Interviewer: How does a small helical protein grip a surface where greasy side chains lie among charges and exposed loop backbone? That is the problem this site on a YCII-related domain-containing protein from Pseudomonadota poses for a 93-residue minibinder.

The target is: MFIVNLKYTLGLDLSSVEKFITEHRKFLDTCYDKGYFILSGPIHPRIGGIILANIEKLSQLKDILREDPFYINNIAEYEITNFTPTKWHKNLNIFFQKHE

The starting binder is: SEAELLKELYEELDRLKKRAEGGDISAVNDMARAIKRFYLENPDFNDAISIFLGSAVNRLEELAEKGTYEEIKEFMRRLVKSVREAVKKLEAQ

Predicted complex (target, then binder):
């Protein structure tokens, strides 16, 4: 599984954010509908965001993230950390528990 | 209002920019902290402006570590101008 750290890197181009924010939100909605992402949210203070990605392969995750309008338009960059969850709340078993 | 809140931030950033122009380069760190405090006090602020300000914090902190005096002053001038323009957009809504 992966933690994705999104960092805003656009410099001072507010109009670019205004132009692409709706498409970015639709990109996220699509990723949730396809089961790629479990949760995401802004970092406080809002220097970026965090995404918990339910993706097995790094190459697949990179292909998905390349379609983000914020990435395409140089508003944000990604840092990806691979990790193995070992503990989680029982209500999240559908995401983390392996079936035998 | 969001316009009034952002105008208060603009006025603080403009004072900090003037401090840096007067030779006090530590004002770059104070500018990043002022924006971070604004976020903490206004967590539901306009989404596009919040993203823009977050990018500005990332750049201010990079410049505070590695930037020249001239690079810091130039970015602070551009940032203050951009925040003023954002205030005007909010006032027009």
């Amino acid at each position: 599984m992966f933690i994705v750290n999104l960092k805003y890197t656009l410099g001072l181009d507010l109009s670019s954010v205004e132009k692409f924010i709706t498409e970015h939100r639709k990109f996220l909605d699509t990723c949730y509908d396809k089961g790629y992402f479990i949760l995401s949210g802004p970092i406080h203070p809002r220097i970026g965001g965090i995404i918990l990605a339910n993706i097995e392969k790094l190459s697949q995750l990179k292909d998905i993230l390349r379609e983000d309008p914020f990435y395409i338009n140089n508003i944000a960059e990604y840092e990806i950390t691979n990790f193995t969850p070992t503990k989680w709340h029982k209500n999240l078993n559908i995401f983390f528990q392996k079936h035998e | 209002s969001e316009a009034e809140l952002l105008k208060e931030l603009y006025e603080e950033l403009d004072r900090l920019k003037k401090r840096a122009e007067g030779g006090d380069i530590s004002a770059v760190n104070d500018m990043a902290r002022a924006i971070k405090r604004f976020y903490l006090e206004n967590p539901d602020f306009n989404d596009a402006i919040s993203i823009f300000l977050g990018s500005a914090v990332n750049r201010l902190e990079e410049l505070a570590e590695k930037g020249t005096y001239e690079e810091i002053k130039e970015f602070m001038r551009r940032l203050v101008k951009s925040v003023r323009e954002a205030v005007k957009k909010l006032e027009a809504q």

Designer: All the structures and binding effects here are computed predictions, not laboratory measurements.

Interviewer: Binder Phe52, on helix 3, rests against target Leu12 and Leu14. If we swap in F52Y, does the binder hold on any differently?

Designer: Yes, it is predicted to lose hold. Tyrosine keeps both leucines and adds target Asp13, while binder Ser55 rearranges its hydrogen bonds to the target backbone. The added hydroxyl may be unwelcome beside these nonpolar side chains.

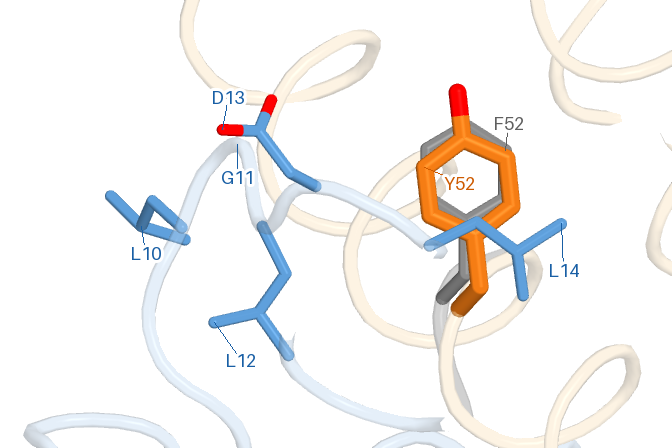
F52Y, with the old side chain gray, the new one orange, and target Leu10 through Leu14 blue. Dashes in these pictures mark polar contacts in a single prediction; the description keeps to bonds found in a majority of the models.

Interviewer: Binder Leu79, on helix 4, also touches target Leu12. Where does L79Y stand relative to the current lead, still the starting design?

Designer: Behind it in predicted binding. Tyrosine finds no stable contact with the target, and binder Ser55 loses its hydrogen bond to target Leu10. The ring is probably too bulky for the space leucine fills.

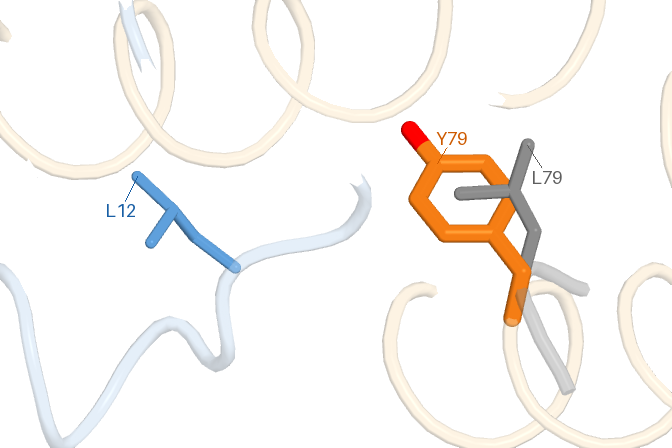
L79Y beside target Leu12.

Interviewer: Binder Ala20, on helix 1, lies off the interface. Would binding be better or worse after A20I?

Designer: Neither, it is expected to be similar. Isoleucine doesn't reach the target either, so its extra nonpolar surface presumably adds nothing. Alanine stays.

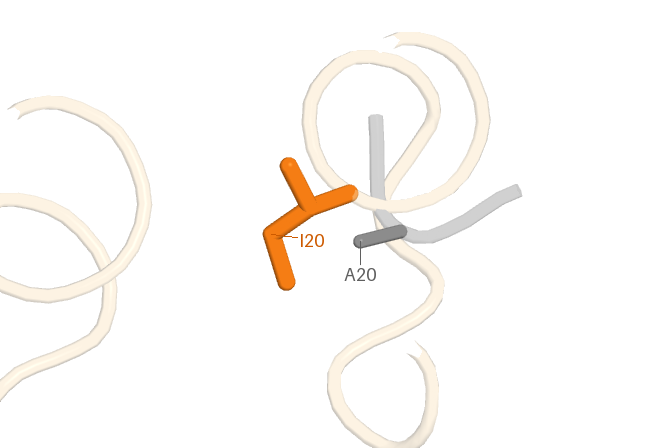
A20I, with no target residue close enough to draw.

Interviewer: Its neighbor Arg19 has no lasting target contact either. Gain, loss or no change from R19A?

Designer: No change in modelled binding, so it isn't kept. Alanine is also clear of the target, and the lost charge seems too distant to matter.

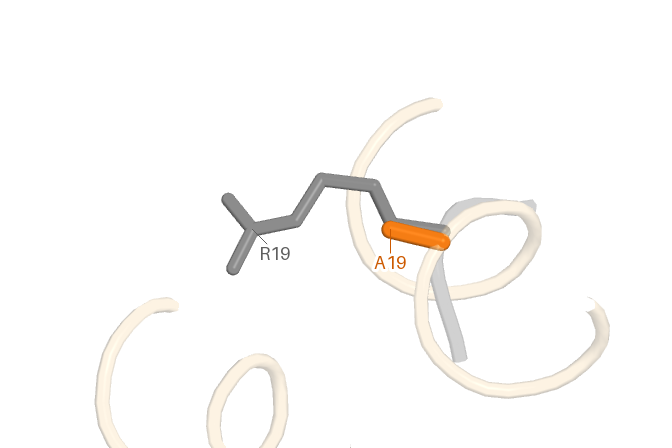
R19A, with no target residue in range.

Interviewer: Binder Lys89, on helix 4, forms a salt bridge with target Glu18. True or false: K89R binds less tightly than the current lead.

Designer: False; computed binding is roughly equal. Arginine makes the same bridge, which suggests that either positive group serves. Lysine stays.

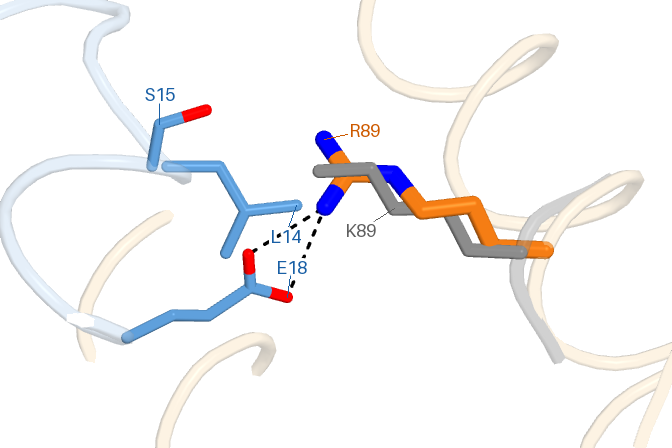
K89R near target Leu14, Ser15 and Glu18.

Interviewer: Binder Lys36, on helix 2, leans on target Pro45. Does K36L alter the binder's hold?

Designer: Yes, the predicted hold weakens. Leucine still touches that proline, so the contacts don't explain the loss.

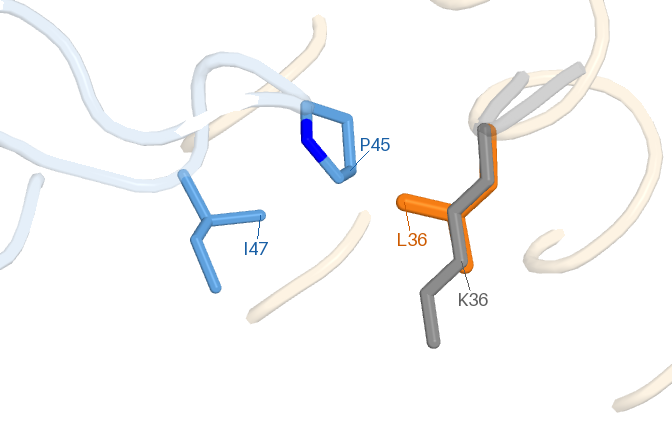
K36L beside target Pro45 and Ile47.

Interviewer: Back to binder Phe52, against target Leu12 and Leu14. Where does F52R stand?

Designer: Far behind the current lead in the prediction, which gives no reliable bound arrangement and so no contacts to read. A likely cause is the cost of stripping water from a charged group to place it against two leucines.

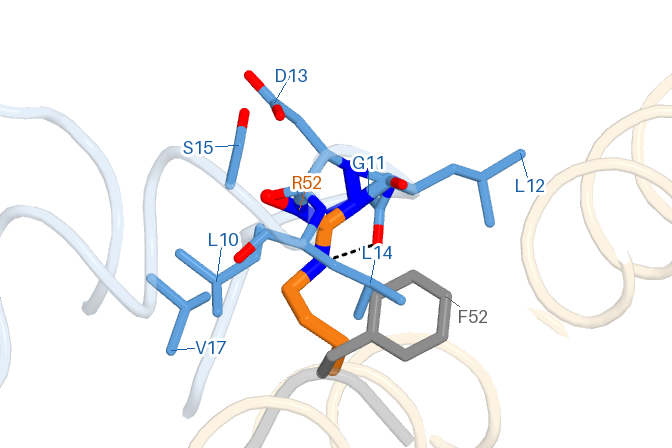
F52R with target Leu10 through Ser15, and Val17.

Interviewer: Binder Ile51, on helix 3, nestles among target Tyr8, Val17, Arg46 and Phe70. Better or worse after I51D?

Designer: Far worse, as modelled, and the binder's placement becomes uncertain. Aspartate probably removes central hydrophobic packing and buries a charge, a cost that the nearby target arginine apparently cannot repay.

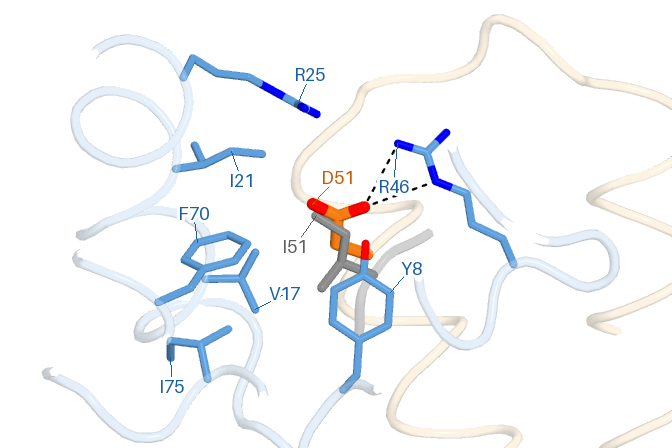
I51D among target residues including Tyr8, Val17, Arg46 and Phe70.

Interviewer: Gain, loss or no change from F52M, at the binder phenylalanine that meets target Leu12 and Leu14?

Designer: A predicted gain, and this mutant becomes the current lead. Methionine touches the same two leucines, so the contacts alone don't account for it. It is nonpolar, without tyrosine's hydroxyl or arginine's charge, and its flexible chain may fit better than a rigid ring.

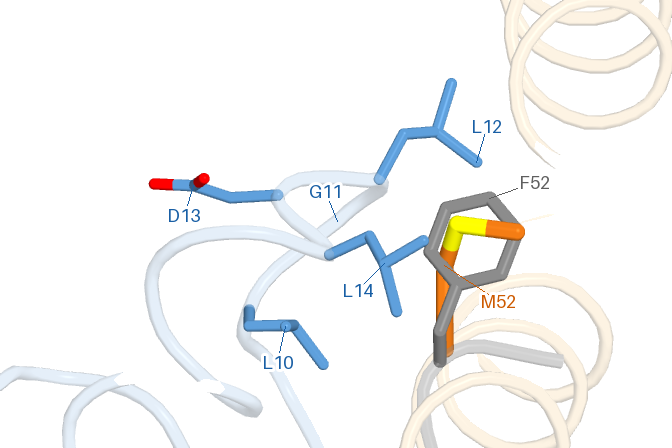
F52M alongside target Leu10 through Leu14.

Interviewer: Binder Asn58, on helix 3, touches target Lys7 and Ile47 and hydrogen-bonds to the backbone of target Tyr8 and Ile47. True or false: adding N58H weakens binding.

Designer: True, it is predicted to bind less tightly. Histidine touches and hydrogen-bonds to target Lys7, but both backbone bonds disappear, as does the one from binder Ser55 to target Leu10. Asparagine's amide can donate and accept hydrogen bonds at a spacing that the ring probably cannot copy.

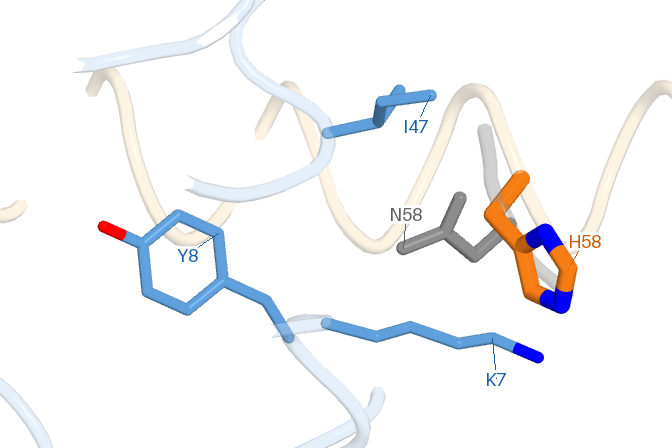
N58H near target Lys7, Tyr8 and Ile47.

Interviewer: Binder Phe75, on helix 4, sits against target Leu12. With F75Y swapped in, does the binder hold on differently?

Designer: Yes, its computed grip loosens. Tyrosine meets target Gly11 instead, and binder Met52 also loses target Leu12, although binder Ser55 picks it up. Making room for the hydroxyl seems to disturb the packing around this loop.

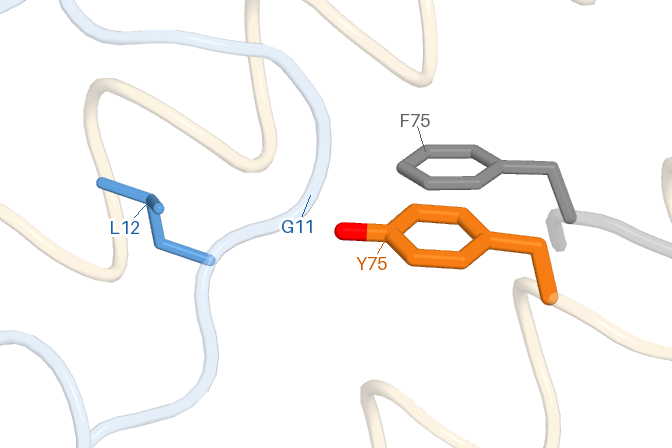
F75Y beside target Gly11 and Leu12.

Interviewer: Where does N58W stand, replacing the binder asparagine that bridges the backbone of target Tyr8 and Ile47?

Designer: Behind the current lead, by prediction. Tryptophan keeps only the contact with target Lys7. A larger surface appears to be no substitute for well-aimed hydrogen bonds.

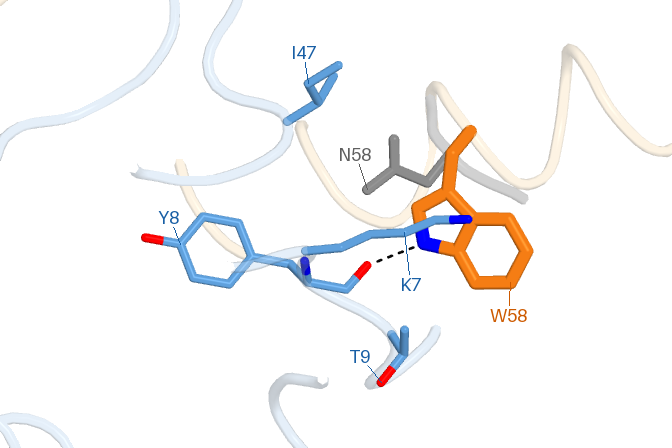
N58W with target Lys7, Tyr8, Thr9 and Ile47.

Interviewer: Binder Glu65, on helix 3, has no regular partner on the target. Would binding be better or worse after E65K?

Designer: Neither, the prediction is similar, and glutamate stays. Lysine finds no partner either, which is probably why reversing the charge matters so little.

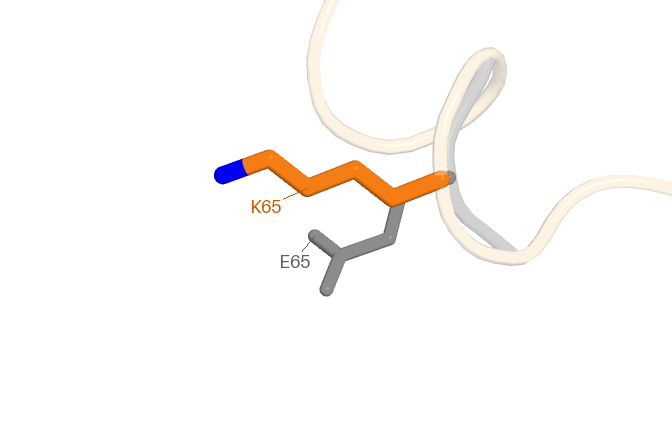
E65K, with no target residue near enough to show.

Interviewer: Binder Arg78, on helix 4, lies against target Leu12. Gain, loss or no change from R78L?

Designer: No change is expected. Leucine only grazes target Leu12, suggesting that this particular contact contributes little. The current lead keeps arginine.

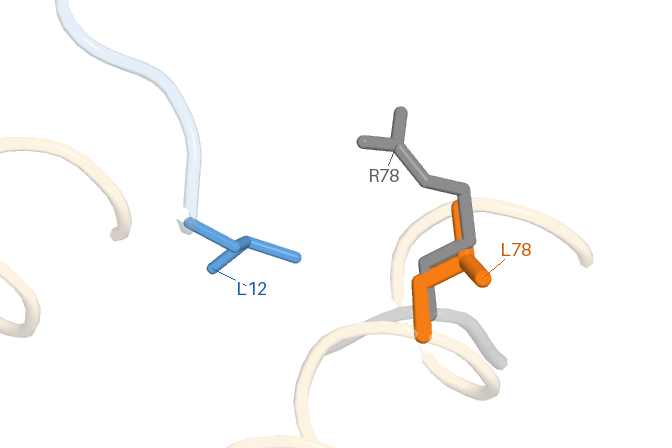
R78L near target Leu12.

Interviewer: True or false: N58M, replacing the binder amide that bonds to target Tyr8 and Ile47, binds less tightly than the current lead.

Designer: True, and the predicted loss is large. Methionine touches only target Ile47, with neither backbone bond. Binder Ser55 also lets go of target Tyr8, and binder Val57 of target Ile47. Histidine, tryptophan and methionine all forfeit the same hydrogen bonds, making that the likeliest shared cause.

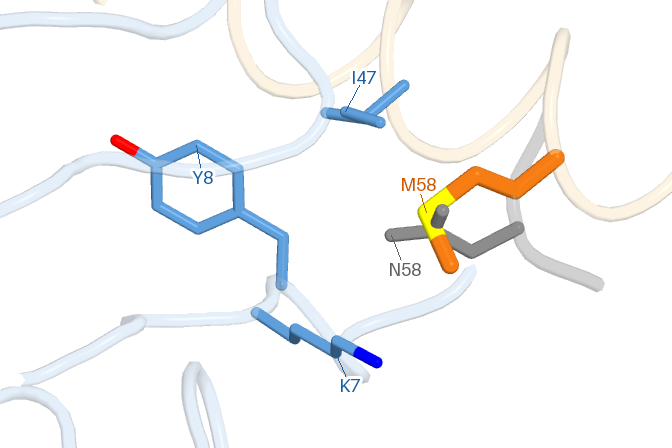
N58M beside target Lys7, Tyr8 and Ile47.

Interviewer: Take binder Phe75 again, against target Leu12. Does F75M make any difference to the hold?

Designer: Yes, the modelled hold is weaker. Methionine still reaches that leucine, though binder Ser55 no longer packs against target Leu10. Together with the tyrosine mutant, this hints that the position suits a plain aromatic ring.

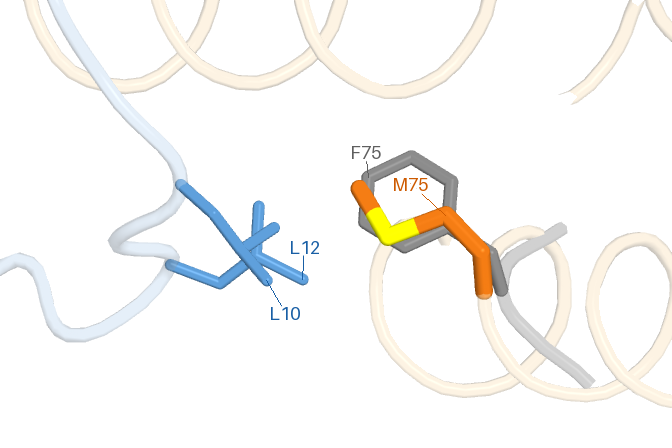
F75M near target Leu10 and Leu12.

Interviewer: Binder Lys36 rests on target Pro45. Where does K36R stand against the current lead?

Designer: Behind it in computed binding. Arginine keeps both the charge and the proline contact, and binder Ser50 gains a contact with target Arg46. Nothing there explains why lysine fares better than both arginine and leucine.

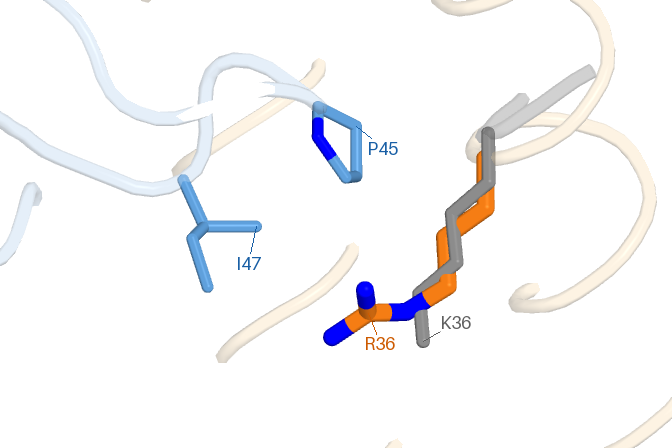
K36R with target Pro45 and Ile47.

Interviewer: Binder Tyr39, on helix 2, lies against target Pro45 and Arg46. Better or worse after Y39L?

Designer: Far better, the prediction says, so it joins F52M in the current lead. Leucine keeps target Pro45 and gives up Arg46, while binder Leu40 now reaches target His44 and Pro45. Binder Asn58 stops packing against target Ile47 but keeps its backbone bonds. The smaller side chain may let helix 2 settle closer to this loop, bringing its neighbor into play.

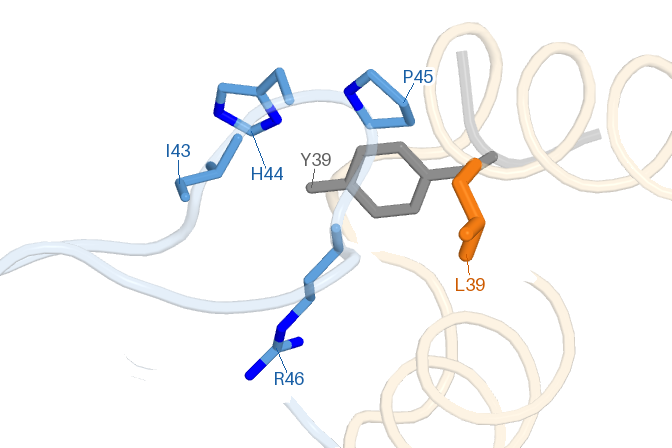
Y39L alongside target Ile43, His44, Pro45 and Arg46.

Interviewer: Binder Ala48, early in helix 3, touches target Val17 and Glu18. Gain, loss or no change from A48P?

Designer: No change in predicted binding, so alanine stays. Proline keeps both contacts and adds target Ile21, to no evident benefit. It is probably tolerated because a helix's first turn doesn't need the backbone NH that proline lacks.

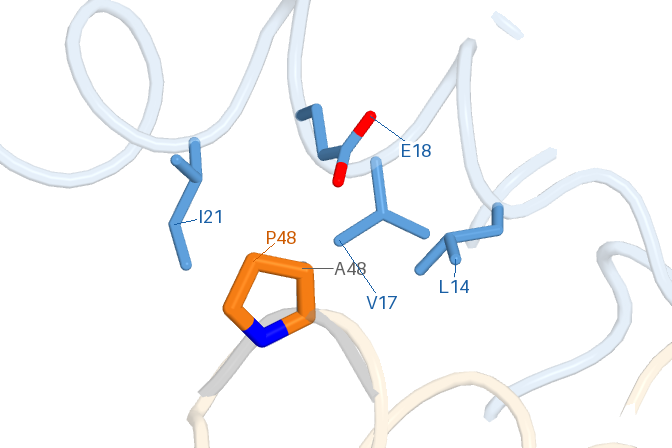
A48P near target Leu14, Val17, Glu18 and Ile21.

Interviewer: Which design comes out best overall?

Designer: F52M/Y39L, which is predicted to bind far better than the start, with a confidently modelled interface.

Its sequence is: SEAELLKELYEELDRLKKRAEGGDISAVNDMARAIKRFLLENPDFNDAISIMLGSAVNRLEELAEKGTYEEIKEFMRRLVKSVREAVKKLEAQ

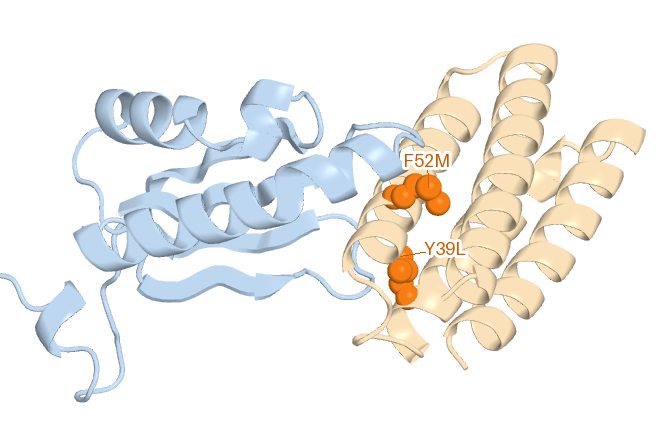
The final complex, with the target pale blue, the binder pale orange, and the F52M/Y39L side chains as orange spheres.

Interviewer: So what does this target want from a binder?

Designer: The predictions favor a nonpolar center on binder helix 3, with Ile51 against target Tyr8, Val17 and Phe70, and a flexible Met52 against target Leu12 and Leu14. From helix 4, binder Phe75 and Leu79 also cover target Leu12. On helix 2, they favor keeping Lys36 and placing leucine at 39, with binder Leu40 joining in at target His44 and Pro45.

Around that center, the favored design pairs small polar side chains with exposed backbone: binder Asn58 with target Tyr8 and Ile47, and binder Ser55 with target Leu10 and Gly11. Salt bridges link binder Asp47 to target Arg25 and Arg46, and lysine or arginine at binder position 89 to target Glu18. No mutant tests binder Ser55 or Asp47 directly.

The predictions argue against charge at binder positions 51 and 52, tyrosine at 52, 75 or 79, methionine at 75, and giving up the amide at 58. The changes away from the interface make little predicted difference, and an extra contact alone doesn't promise a gain.